# Designing a minibinder for dihydroneopterin aldolase

The target is dihydroneopterin aldolase from the TACK group.

Target sequence: MPTSCENAAFEAGIKLGALYHQFIGMPININMIDRVKRIIEDSIKNQPYVKDVKVHIKRDEVEKNINIFGYTTLKSRMLTVTVTVIYNDCLAKAIMDYNEELQFSLMKLVEIRRINPR

Starting binder: GSRLVQLARIDPAGRETRAAPRDGEAVIELAPDDILVALFASDDGELSLPLFPIRERSSDYRVSSEDDELRLEPVDS

Predicted starting complex, target first:
Amino acid sequence: MPTSCENAAFEAGIKLGALYHQFIGMPININMIDRVKRIIEDSIKNQPYVKDVKVHIKRDEVEKNINIFGYTTLKSRMLTVTVTVIYNDCLAKAIMDYNEELQFSLMKLVEIRRINPR
Amino acid sequence: GSRLVQLARIDPAGRETRAAPRDGEAVIELAPDDILVALFASDDGELSLPLFPIRERSSDYRVSSEDDELRLEPVDS
């Protein structure tokens, strides 16, 4: 049976994977970046166990991909996402960021710690 | 070594399917563009959480760890 910290880490990964499928491919232009950031953060924050979501959309990557119609689609190379989950007495934080050498996004656990329940 | 502790598939529609490992292995259906979320734990309790975009053909796969690397073996062929 998984521990609370194992469940916390796993749920953080699930939320990053869900974020990937829900938002990669949506149309985006420069004027939408801040709104899209907030939409993604708010959408994932509603999910179970999520304490916090921080999304960074790399403006220069969006600009490089703008087509002749003035937009692009959100690509994983444009995103850095940090998700913080609390499961029972364990906090886990995971980051998803694009790895240029491997040409896809990687996920890392960057923090796991026990917290005192109130 | 590392052992597989939890496993999930997230399809392109966002639907998650979870599989509980037995003896560090699990069988799960995977298709191209699925995201595979795998949690590994080492003997000293360190956790790792690789995320794997799937590019393999649709099948059931046996998922395991070898030398801290994910292994996917088709079950039905």

All structures and binding changes described here are computed predictions, not experimental observations.

## L39H

The starting binder is the first baseline. Its L39, on strand 4, rests against target E6 and F10. What does histidine do here?

Prediction: Predicted affinity falls sharply. No reliable binding pose emerges, possibly because a polar ring suits the surface around F10 poorly.

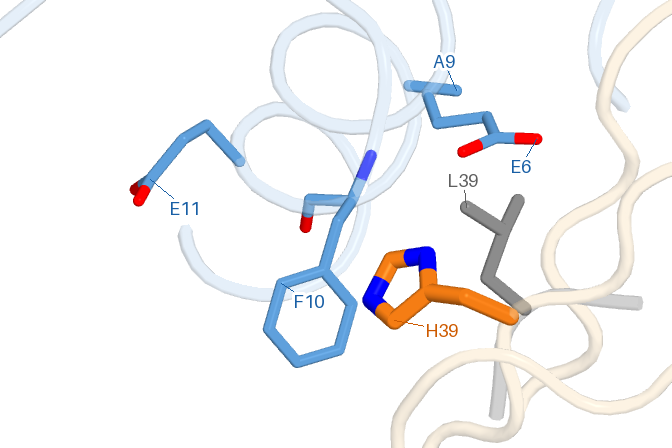
L39H overlaid on the baseline pose near target E6 and F10, with the old side chain gray, the new one orange and target residues blue. These views use one predicted model apiece and draw its polar contacts as dashes; only those that persist from model to model count as bonds in the text.

## V5P

Binder V5, on strand 1, only grazes target E6. How does proline fare in its place?

Prediction: The variant is far inferior by the score, and its placement is uncertain. Proline lacks a backbone NH and may disrupt the strand.

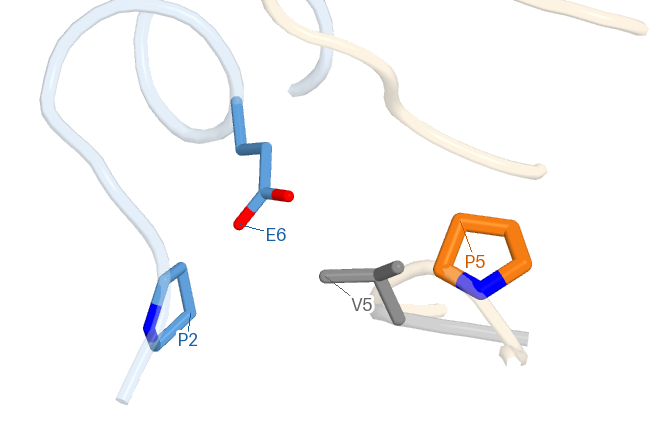
V5P overlaid on the baseline pose near target P2 and E6.

## L39V

What happens if binder L39, which contacts target E6 and F10, becomes the shorter valine?

Prediction: Predicted affinity rises, and L39V becomes the baseline. Valine keeps F10 and trades E6 for target A9. A compact, strand-favoring side chain plausibly fits this nonpolar pair better.

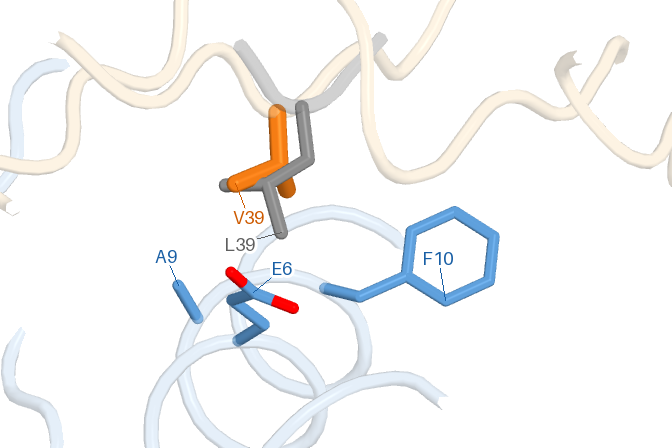
L39V with target E6, A9 and F10.

## L49R

Binder L49 sits in a loop against target M107 and L109. What follows from replacing it with arginine?

Prediction: There is a large fall in predicted affinity, with no dependable pose. The replacement probably forces a charge into a hydrophobic patch.

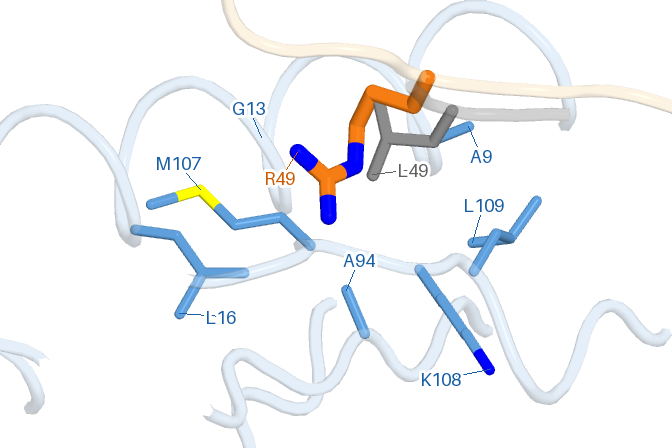
L49R with target A9, G13, M107 and L109.

## V39R

Binder V39 now lies against target A9 and F10. How does arginine compare?

Prediction: By the score, it is greatly inferior. The complex cannot be modelled with confidence. Although acidic target E6 is nearby, arginine is likely too long and polar for this spot.

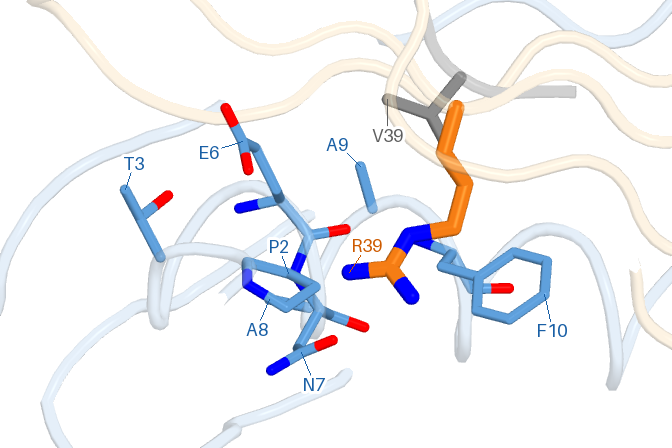
V39R overlaid on the baseline pose near target E6, A9 and F10.

## L7I

Binder L7, on strand 1, has only marginal contact with target F10. What does its isomer isoleucine do?

Prediction: Predicted affinity falls. The light touch on F10 persists, so the contacts do not explain the loss.

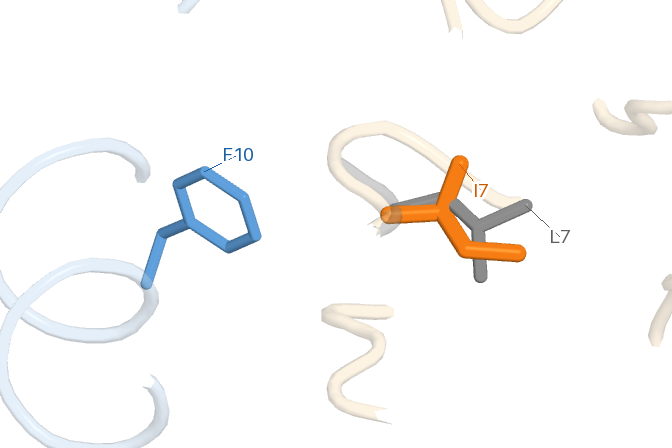
L7I beside target F10.

## I10V

On strand 1, binder I10 meets target I14, G17 and H21, and its backbone hydrogen-bonds to H21. What is the effect of valine, one carbon smaller?

Prediction: Predicted affinity falls steeply, and the binding geometry becomes uncertain. Isoleucine's extra reach may be needed to fill the space over G17, which has no side chain.

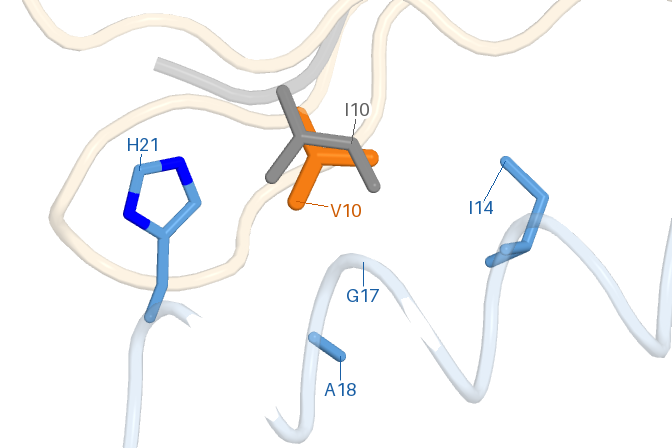
I10V with target I14, G17, A18 and H21.

## L7N

Suppose binder L7, which just brushes target F10, becomes polar asparagine. How does the design respond?

Prediction: It is much inferior by the score. The faint contact is unchanged and offers no explanation, though leucine may support the binder's own fold.

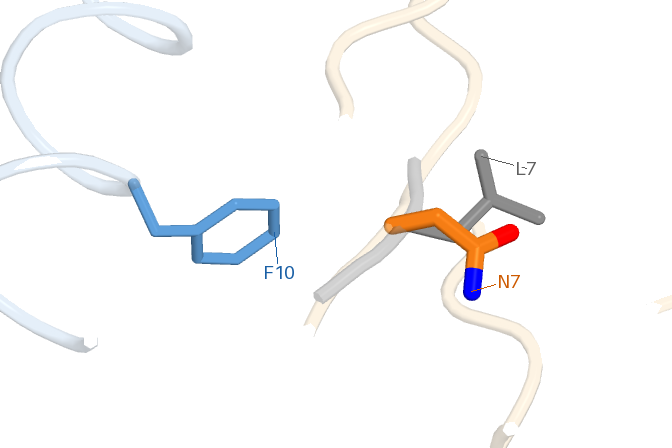
L7N beside target F10.

## Q6A

Binder Q6, on strand 1, lies against target P2 and F10 and hydrogen-bonds to target N7. What comes of trimming it to alanine?

Prediction: Predicted affinity falls a long way, and no convincing pose remains. A methyl group cannot hydrogen-bond and probably gives up much of the packing too.

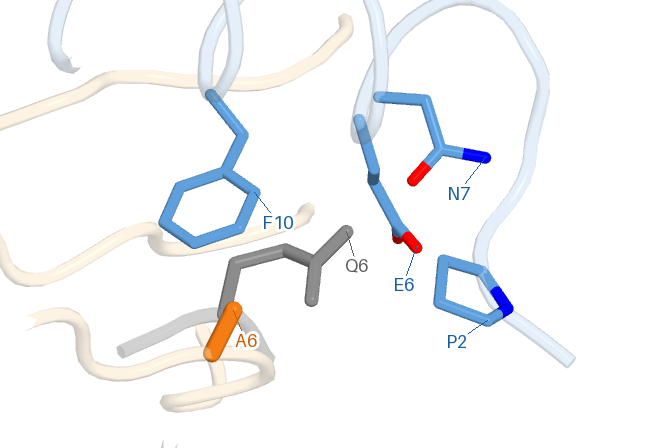
Q6A overlaid on the baseline pose near target P2, N7 and F10.

## R3Y

Binder R3, on strand 1, makes glancing contact with target E6. How does tyrosine perform there?

Prediction: This variant is inferior by the score. Tyrosine has no lasting contact with the target, and removing a positive charge near E6 may cost some attraction.

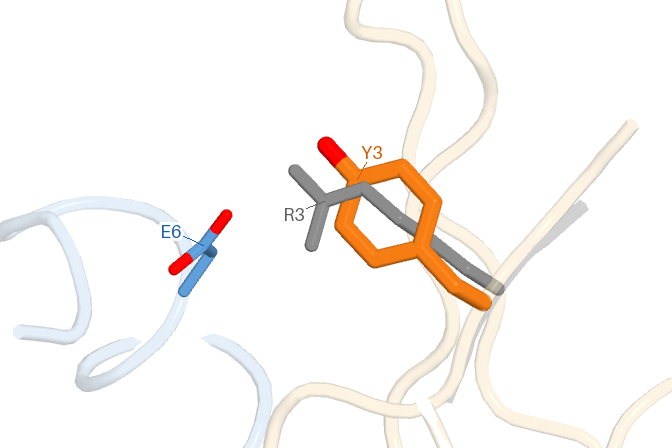
R3Y near target E6.

## V39I

Isoleucine adds one carbon to binder V39, which touches target A9 and F10. What is the result?

Prediction: Predicted affinity falls heavily, leaving no trustworthy pose. Since the equally large leucine is accommodated, shape may matter: isoleucine branches next to the backbone and has fewer ways to place its extra bulk.

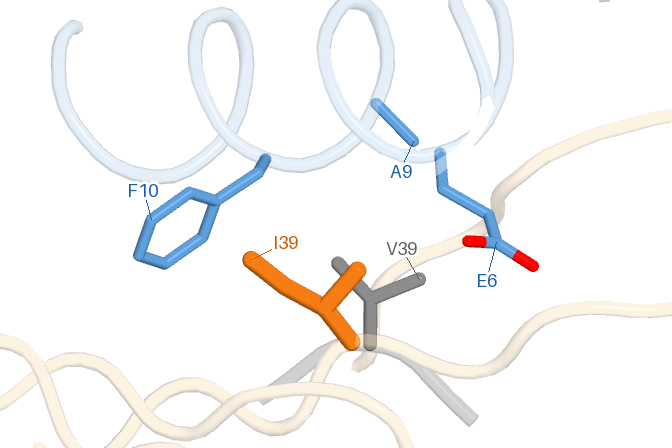
V39I overlaid on the baseline pose near target E6, A9 and F10.

## V5N

In the current baseline, binder V5 rests against target E6. What does asparagine bring?

Prediction: The replacement is far inferior by the score, even though it keeps the contact and adds a hydrogen bond to E6. Asparagine, like proline, favors strands less than valine does, which may outweigh the new bond.

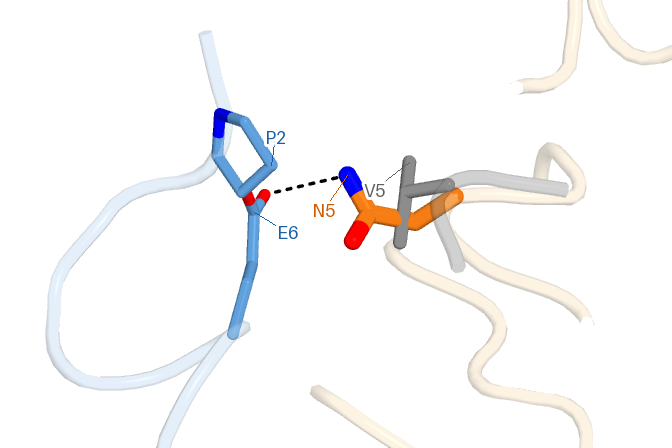
V5N with target P2 and E6.

## L7V

Binder L7 skims target F10. How does valine, smaller but still nonpolar, compare?

Prediction: A steep fall in predicted affinity follows, unexplained by the F10 contact, which stays faint. With isoleucine and asparagine also losing, the binder may depend internally on leucine's particular shape.

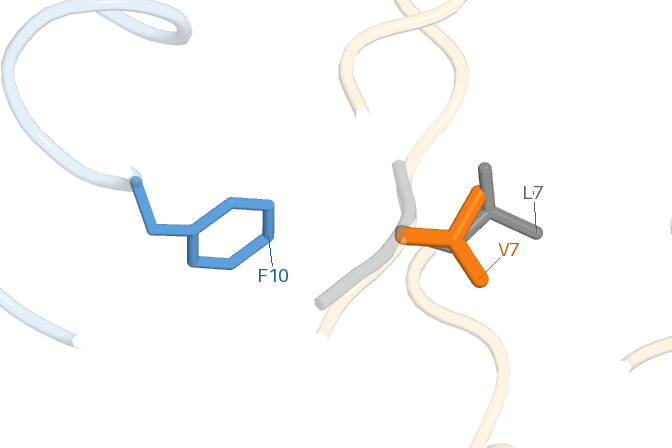
L7V beside target F10.

## I35L

Binder I35, on strand 4, leans on target Y20 and H21. What happens when leucine shifts the branch point outward?

Prediction: By the score, the variant is far inferior, and it cannot be placed reliably. Isoleucine's shape may both steady the strand and fit the two rings in a way leucine's cannot.

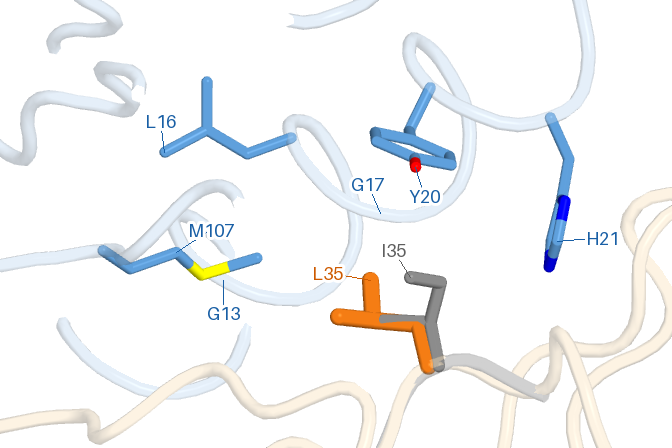
I35L overlaid on the baseline pose near target G17, Y20 and H21.

## L49N

Binder L49 contacts target M107 and L109. How does uncharged asparagine fare in this loop?

Prediction: Predicted affinity falls greatly. Asparagine loses L109 and only grazes M107, although binder I35 and L51 gain contacts with target G17 and L16, respectively. Together with the arginine result, this suggests the patch needs a hydrophobic partner.

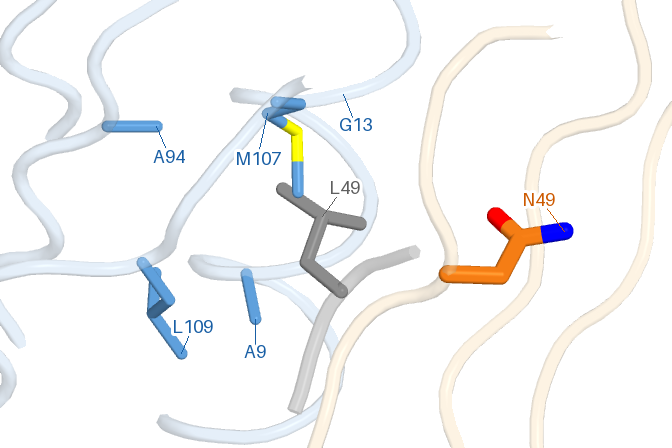
L49N with target A9, G13, M107 and L109.

## P53I

Binder P53, on strand 6, sits against target F104. What does isoleucine do in its place?

Prediction: The variant is superior by the score, and P53I joins the baseline. Isoleucine contacts target Y20 instead of F104, while binder A8 gains target I14 and binder I35 gains target G17. Nonpolar packing against the tyrosine ring, perhaps with a more regular strand, may seat the binder more snugly.

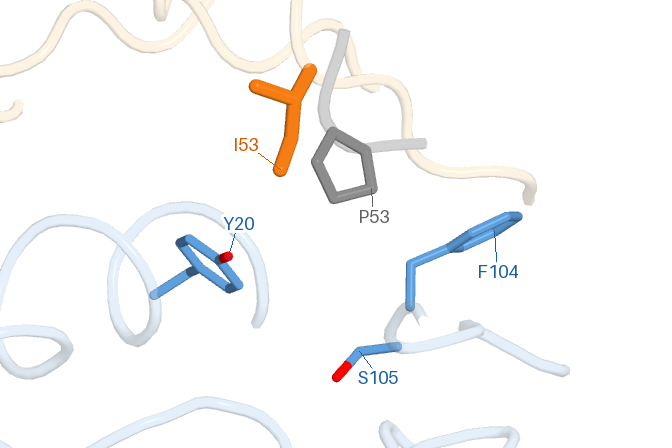
P53I with target Y20, F104 and S105.

## L39V/P53I

The best design overall carries L39V/P53I and is far superior to the starting binder by the score. Its interface is modelled with confidence.

Final binder: GSRLVQLARIDPAGRETRAAPRDGEAVIELAPDDILVAVFASDDGELSLPLFIIRERSSDYRVSSEDDELRLEPVDS

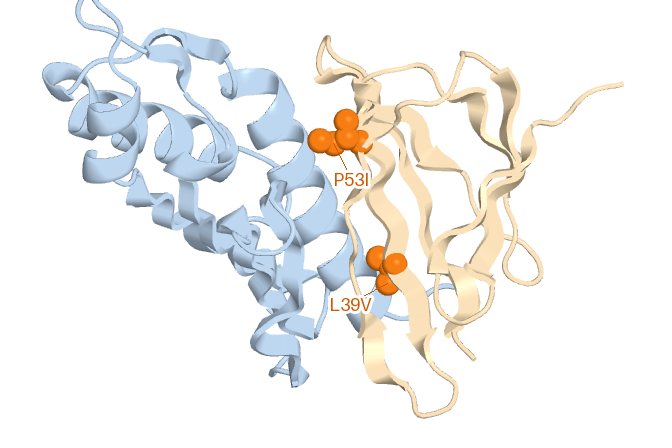
The final complex, with the target pale blue, the binder pale orange and the L39V/P53I side chains as orange spheres.

## What this target wants from a binder

The predictions favor strands that lay closely fitted nonpolar side chains along the target's helical surface from A9 to H21. On the binder, that means compact valine at 39 against target A9 and F10, isoleucine at 10 over target I14, G17, A18 and H21, and isoleucines at 35 and 53 against target Y20. Binder loop position 49 does best with hydrophobic leucine facing target M107 and L109.

Polar contacts border this core. Glutamine is favored over alanine at binder position 6, where it hydrogen-bonds to target N7. The modelled interface also includes a salt bridge from binder R18 to target E11, a backbone hydrogen bond between binder D33 and target H21, and packing by binder A8, V37, L47 and L51, though no variant tests these positions.

The predictions disfavor polar or charged side chains at binder positions 39 and 49, and even small changes of shape such as I10V, I35L and V39I. They also favor keeping binder R3, V5 and L7, so a residue with little target contact should not be assumed free to change.